# Substitutions in a minibinder against a pterin diphosphokinase

The target was 2-amino-4-hydroxy-6-hydroxymethyldihydropteridine diphosphokinase from Actinomycetes.

Target sequence: MSRAVLSLGSNLGDRLGFLNSVITALRPVAVSSVYETKAWGVEDQPDFLNAVCVVDDPARDHWAWLRAGQELERAAGRVRERRWGPRTLDVDVVTVDDVRSDDPELLLPHPGTPERASVLIPWLEIEPDAVLPGHGPIADLLAALPDEGVHRRPDLQLG

Starting minibinder sequence: GISERDRRIDREELAFLYRVIGANPEARAALDEIERLLERGDIEGYKRINRILMDLRDEFPRYKQPIKALMVIAHANLQRLRAQQ

In silico complex, binder last:
């Protein structure tokens, strides 16, 4: 219970800087390219930058990974004037080893991952043989999805 | 259609949110509206559910994961309905 896959997103402010704040704080063992995707919901919401990273710390369990993500989100702040909201930083815990959790505060694997190309594409880049617990290989999950407009941004670098 | 798994997650996560944020009157009113909109089950209802859930996610960051589980399901259902016209 020490190796986690984290999904990172930002669509407000210094988007790349917010993603990099996670890299600096957590020092992941693998980091994907940056991808750009359209936001869900409101029509004028800016596009997301998305990435996936892998973190490995034997002192941390799945709750510790959740709390670390929450702290980084809090440090990145919020824009209270904008409802239906763009996010400075969004850190999701996608998996922690092969842990299955039905705890409603921390469902593992993160629900909806099989339907999210913005998670599967960067994850496949850095772990091509990964398996989503209870769902199968992420390559197969991604192959089953329609094209969702996830575009790699090689001009943007994490780290 | 909406799957039985998606309906189960909706019920369980909503019940959890009522327990942990339902003492806040604005949050309770928001959850009540989500339940009414889920019974409608139409495109405009799911659009409004997602807007409400985004507000709740921002207001209650400790519970982001269960709120986002509902957002993912609501978005998937919206896309299914749009595909049907």
């Amino acid at each position: 219970m020490s190796r986690a896959v984290l999904s990172l997103g930002s669509n407000l402010g210094d988007r790349l800087g917010f993603l990099n704040s996670v890299i600096t704080a957590l020092r992941p063992v693998a980091v994907s390219s940056v991808y750009e995707t359209k936001a869900w919901g409101v029509e004028d919401q800016p596009d997301f930058l998305n990435a996936v990273c892998v973190v490995d710390d034997p002192a941390r369990d799945h709750w510790a990974w959740l709390r670390a993500g929450q702290e980084l989100e809090r440090a990145a702040g919020r824009v209270r004037e904008r409802r239906w909201g763009p996010r400075t930083l969004d850190v999701d815990v996608v998996t922690v080893d092969d842990v299955r959790s039905d705890d409603p505060e921390l469902l593992l694997p993160h629900p909806g991952t099989p339907e999210r190309a913005s998670v599967l594409i960067p994850w496949l880049e850095i772990e091509p043989d990964a398996v989503l617990p209870g769902h199968g290989p992420i390559a197969d999950l991604l192959a089953a999805l329609p094209d969702e407009g996830v575009h790699r941004r090689p001009d943007l670098q994490l780290g | 259609g909406i799957s039985e798994r998606d309906r189960r997650i909706d019920r369980e996560e909503l019940a959890f949110l009522y327990r942990v944020i339902g003492a806040n009157p604005e949050a309770r009113a928001a959850l009540d509206e989500i339940e009414r909109l889920l019974e409608r089950g139409d495109i405009e209802g799911y659009k409004r559910i997602n807007r409400i859930l985004m507000d709740l996610r921002d207001e209650f960051p400790r519970y982001k994961q269960p709120i986002k589980a509902l957002m993912v399901i609501a978005h998937a259902n919206l896309q299914r309905l749009r595909a049907q016209q």

Every structure and every effect on binding described here was computed, and none was measured in an experiment.

## 1. H75W

We began in the binder's fourth helix with H75W, and the predicted effect was negative. The histidine had rested against the target's W40. With tryptophan, the binder could not be placed reliably, so we had no new contacts to explain the result. The starting design remained the running best.

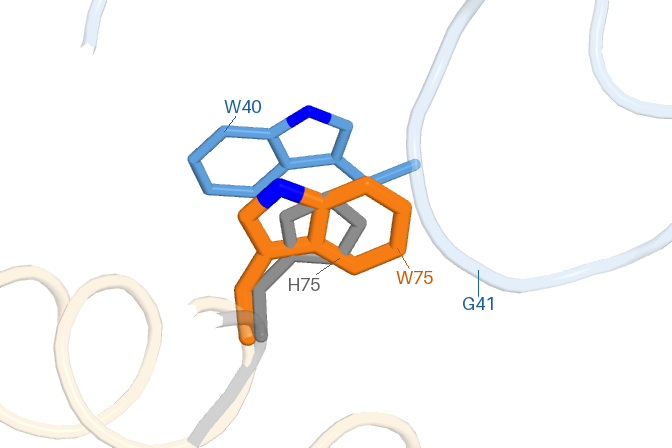
H75W laid onto the earlier pose near target W40 and G41, with the old side chain gray, the new one orange and target residues blue. Dashes in these pictures mark polar contacts in a single prediction; a bond that most other predictions lack is treated as absent in the text.

## 2. K64M

K64M, in the same helix, had a strongly negative predicted effect. The lysine had formed salt bridges with the target's E73, D90 and D92, and a hydrogen bond to its V91 backbone. Methionine offered a long chain with no charge or hydrogen-bond donor, and no dependable pose emerged. That acidic patch probably needed the lysine's charged tip.

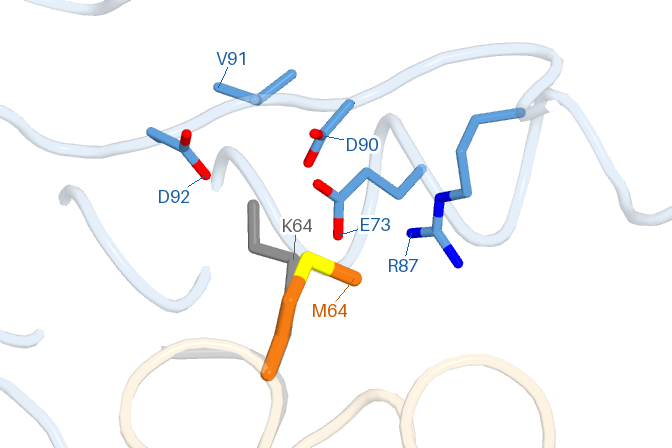
K64M laid onto the earlier pose, among target E73, R87, D90, V91 and D92.

## 3. E13R

In the first helix, E13R reversed a charge, and the predicted effect was strongly positive. The glutamate had lain against target P104 and L107. Arginine instead made a salt bridge with target E115 and a hydrogen bond to the backbone of P111, a pairing well suited to its broad, positively charged guanidinium group.

The pose shifted as well. Binder V20 and Y63 met target P104, and binder R62 left the backbone of target Q70 for E105, while binder K64 stopped packing against target E73. This variant became the running best.

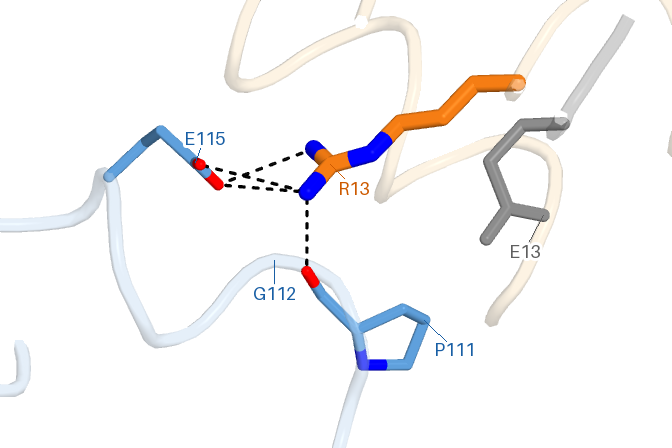
E13R with the old binder laid onto the new pose, near target P111, G112 and E115.

## 4. R80W

Near the end of the binder's fourth helix, R80W gave a strongly negative predicted effect. Neither side chain touched the target consistently, so local contacts did not explain it. Farther away, binder R13 lost its hydrogen bond to target P111, and binder V20 and Y63 came off target P104. The substitution was dropped.

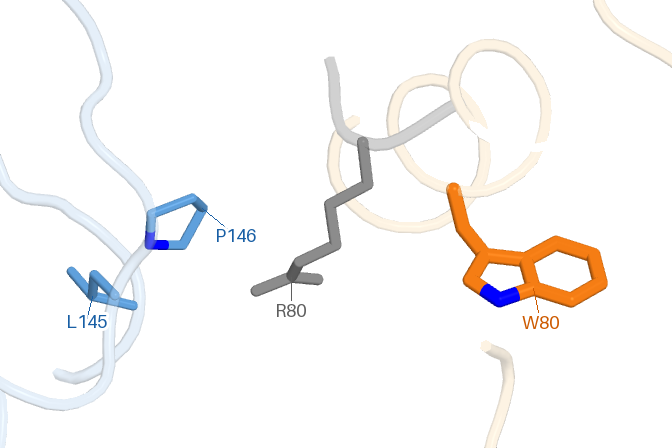
The binder's R80W, shown with target L145 and P146.

## 5. R62Y

The predicted effect of R62Y, in the loop before the fourth helix, was strongly negative. Arginine had both leaned on target E105 and formed a salt bridge with it. The tyrosine variant yielded no trustworthy placement. A neutral ring could not pair charges with that glutamate, which was a plausible cause, and R62 stayed.

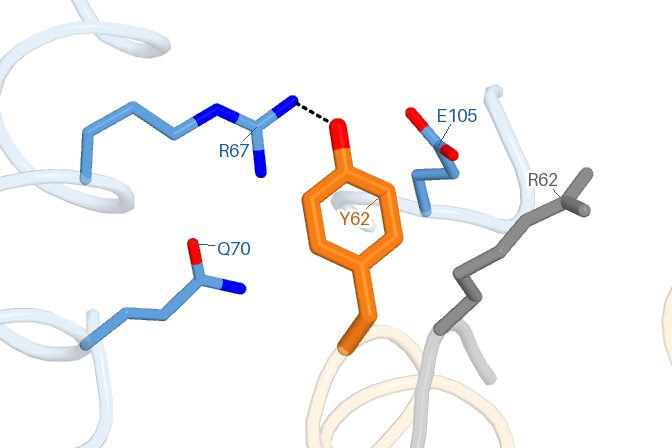
R62Y, shown with target R67, Q70 and E105.

## 6. Q65W

Early in the fourth helix came Q65W, with a large negative predicted effect. Glutamine had nestled against target L106, L107 and H110 while hydrogen bonding to the L107 backbone. With tryptophan, the binding arrangement was uncertain. The rigid indole was probably too bulky for a site that had accommodated a slender amide, and the running best was unchanged.

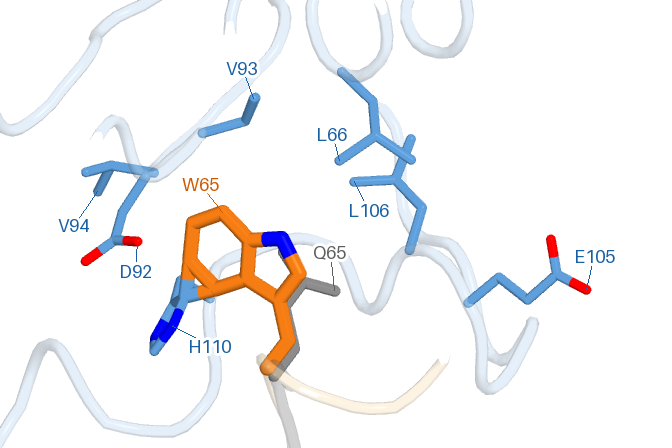
Q65W among target residues including D92, E105, L106 and H110.

## 7. R13K

R13K kept the positive charge in the first helix, and its predicted effect was strongly negative. Lysine lay against target L107, with neither the salt bridge to E115 nor the hydrogen bond to P111. Binder V20 and Y63 also lost target P104.

Both glutamate and lysine had now fallen well short of arginine here. This suggested that the guanidinium group's reach and hydrogen-bonding geometry mattered beyond its charge, and R13 was retained.

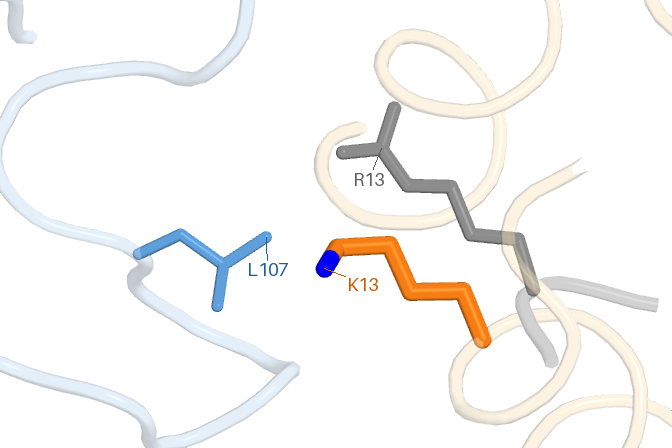
R13K with the old binder laid onto the new pose, beside target L107.

## 8. H75Y

Back in the fourth helix, H75Y produced a large positive predicted effect. Histidine had touched only target W40. Tyrosine kept that contact, extended to G41 and E148, and hydrogen bonded to the E148 backbone. Its ring and distal hydroxyl apparently spanned this surface in a way that tryptophan's bulk had not.

In the third helix, binder N50 gained packing and a backbone hydrogen bond with target W40, and binder M54 reached target Q45, although binder R51 and D55 let go of target W84. The running best now carried E13R and H75Y.

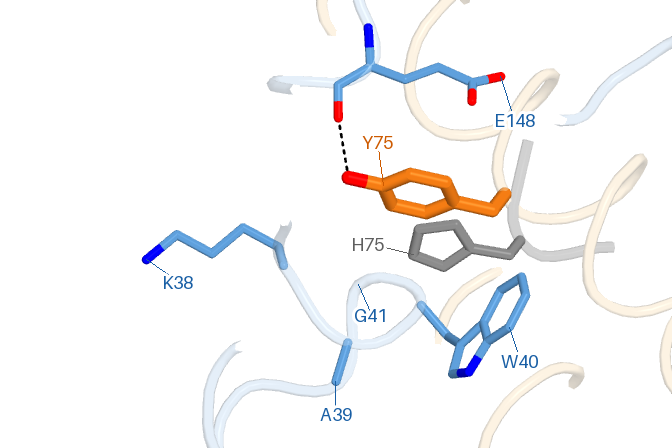
H75Y, shown with target K38, A39, W40, G41 and E148.

## 9. A76V

One residue along, A76V was essentially neutral in its predicted effect. Alanine had touched target P146, and valine touched both P146 and E115. There seemed to be room for a small branched side chain, but the added contact brought no clear benefit, so the running best kept alanine.

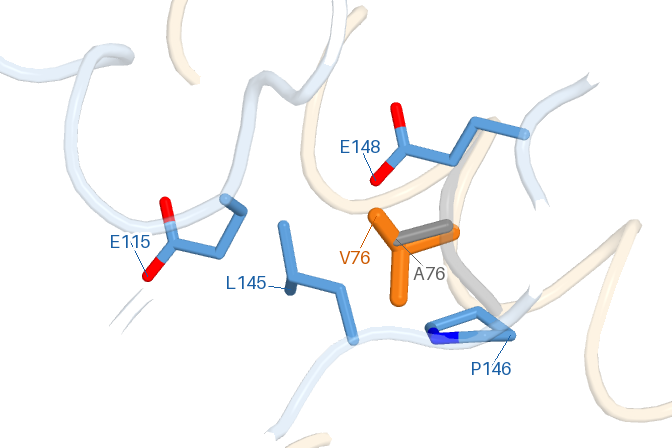
A76V near target E115, L145, P146 and E148.

## 10. R62Y

The loop substitution R62Y returned, this time alongside Y75, and the predicted effect was again strongly negative. Now we had a pose to inspect. Tyrosine still lay against target E105, but the salt bridge was gone. Binder N50 also lost target W40, and binder M54 lost target Q45. The agreement across both backgrounds supported a role for the charge, and arginine stayed.

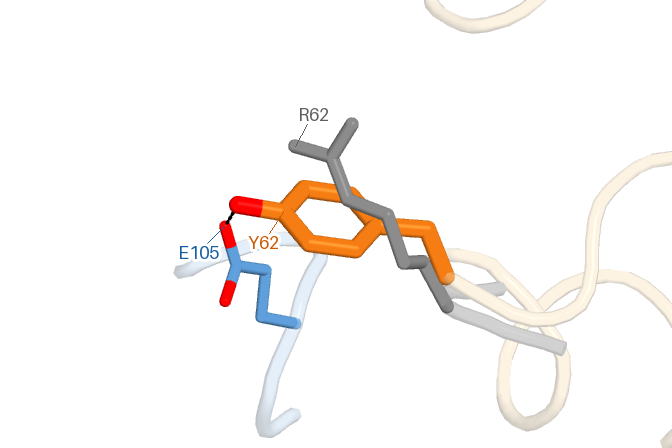
R62Y beside target E105.

## 11. M54Y

For M54Y, in the third helix, the predicted effect was negative. Methionine had fitted against target V42, Q45 and G85. Tyrosine gave up Q45 and added a hydrogen bond to the G85 backbone, while binder R57 gained a salt bridge with target D90.

However, binder N50 no longer packed against target W40, and binder Y75 lost its hydrogen bond to target E148. The losses appeared to outweigh the gains, perhaps because the ring adapted less easily than a flexible chain. Methionine was kept.

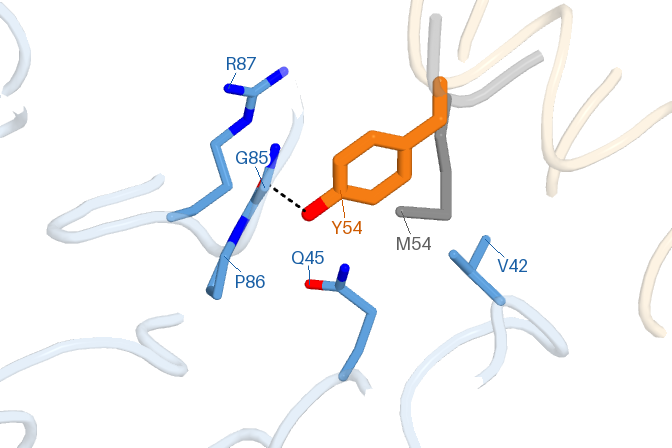
M54Y among target V42, Q45, G85, P86 and R87.

## 12. V72L

V72L lengthened a side chain in the middle of the fourth helix, and the predicted effect came out strongly negative. Valine had contacted target W40, G112, E115 and R116, whereas leucine kept only G112 and R116. Binder M54 also separated from target V42, Q45 and G85. A larger residue touching less suggested that it was propping the surfaces apart, and it was not carried forward.

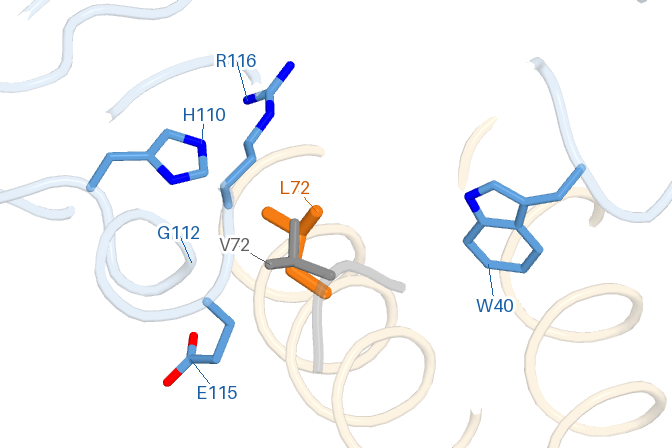
V72L, shown with target W40, H110, G112, E115 and R116.

## 13. K68D

A turn earlier in that helix, the charge reversal K68D had a large negative predicted effect. Lysine had formed salt bridges with target D90 and D92, despite the nearby positive charge of target R116. Aspartate touched and hydrogen bonded to target H110, but placed its negative charge near D92.

The pose moved, and binder R13 lost its links to target P111 and E115. Exchanging attraction for repulsion probably unsettled the wider interface, and the variant was set aside.

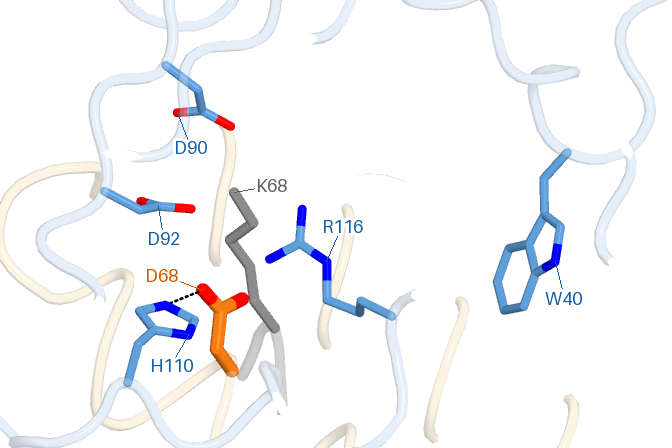
K68D among target W40, D90, D92, H110 and R116.

## 14. K68Y

K68Y put an uncharged ring at the same position, and the predicted effect was strongly negative too. No reliable complex emerged to compare with the lysine's salt bridges to target D90 and D92. Since neutral and acidic replacements both fared badly, repulsion alone seemed an incomplete explanation. The salt bridges themselves probably mattered, and K68 remained.

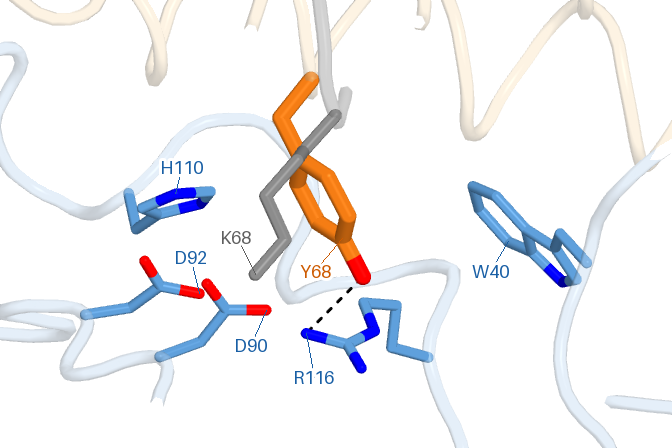
K68Y, shown with target W40, D90, D92, H110 and R116.

## 15. M71V

With M71V, also in the fourth helix, we saw a strongly negative predicted effect. Both side chains touched target W40, so the visible differences lay elsewhere. Binder N50 lost target W40 and binder M54 lost target V42, while binder R51 and M54 settled against target W84. The shorter, branched valine may have changed how the helices sat around W40. The running best kept methionine.

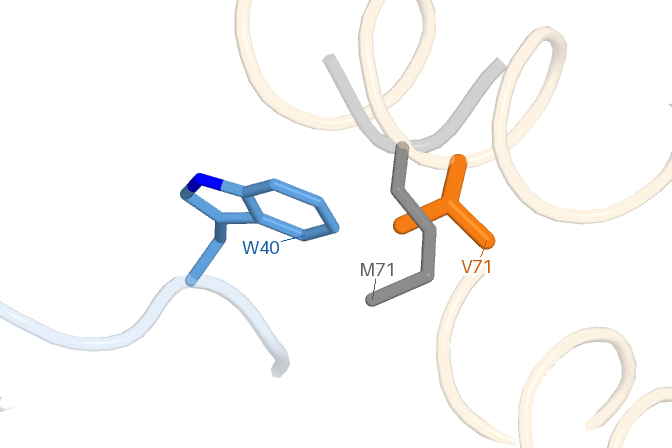
M71V beside target W40.

## 16. Y75N

Y75N replaced the ring with a small amide, and its predicted effect was negative. Asparagine still touched target W40, but lost G41 and E148, including the backbone hydrogen bond. The contacts that binder N50 and M54 had gained with tyrosine disappeared too. A polar group was apparently insufficient without the length to reach E148, and tyrosine stayed.

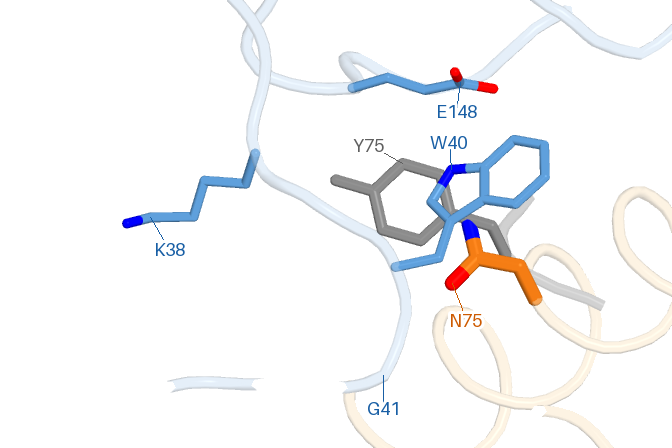
Y75N near target K38, W40, G41 and E148.

## 17. R57Y

In the third helix, R57Y carried a large negative predicted effect. Arginine had lain against target R87, despite their like charges, and hydrogen bonded to the target's G85 backbone. Tyrosine kept the R87 contact but lost that bond, and binder N50 and M54 lost target W40 and Q45, respectively. Relieving the repulsion seemed not to repay those losses, so R57 was retained.

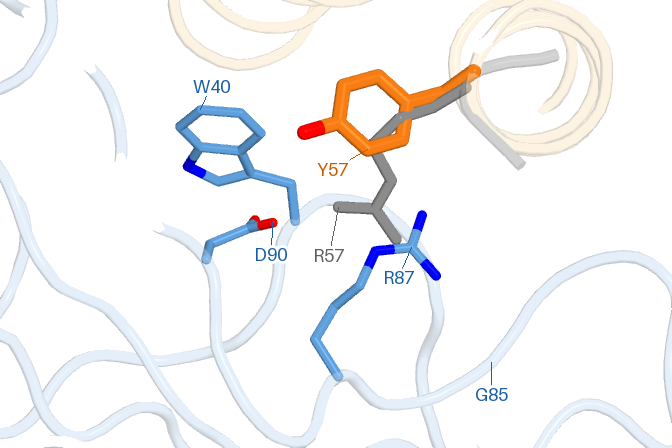
R57Y among target W40, G85, R87 and D90.

## 18. V72A

V72A shortened a side chain in the fourth helix, and the predicted effect was positive. Alanine gave up target W40 but kept G112, E115 and R116. Binder K68 now touched W40, and binder Q79 gained a hydrogen bond to the backbone of target D147, although binder Y63 lost target E105.

Alanine thus ranked above valine, and valine well above leucine, suggesting that a small residue let the helix settle closer. This variant became the running best.

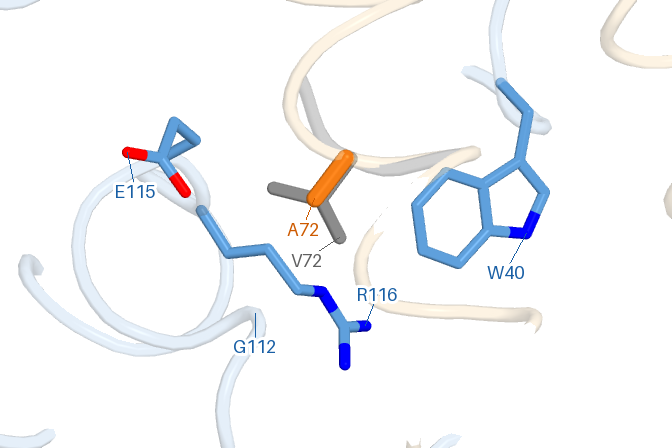
V72A, shown with target W40, G112, E115 and R116.

## The overall best design

The best design combined E13R, H75Y and V72A, and their joint predicted effect relative to the start was strongly positive.

Final sequence: GISERDRRIDRERLAFLYRVIGANPEARAALDEIERLLERGDIEGYKRINRILMDLRDEFPRYKQPIKALMAIAYANLQRLRAQQ

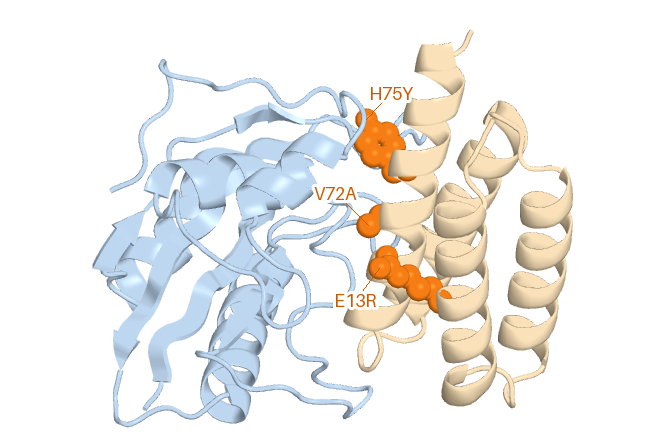
The whole final complex, with the target pale blue, the binder pale orange and the side chains changed by E13R, V72A and H75Y as orange spheres.

## What this target wanted from a binder

Along the binder's fourth helix, the predictions favored lysines at 64 and 68 facing the target's acidic D90 and D92, and a slender glutamine at 65 bonding to the target's L107 backbone. They preferred methionine at 71 against target W40, a small alanine at 72, and tyrosine at 75 reaching from target W40 to E148.

Around that helix, they favored flexible methionine at binder position 54 and arginines at 13, 57 and 62. R13 engaged target P111 and E115, R57 the backbone of target G85, and R62 target E105. Binder position 76 tolerated either alanine or valine.

The predictions argued against removing those positive charges, exchanging arginine for lysine at 13, or adding bulk at 65 or 72. They also disfavored aromatic substitutions at binder positions 54, 57, 62, 68 and 80. The only new ring they rewarded was tyrosine at 75, where packing came together with a backbone hydrogen bond and new contacts from the neighboring helix.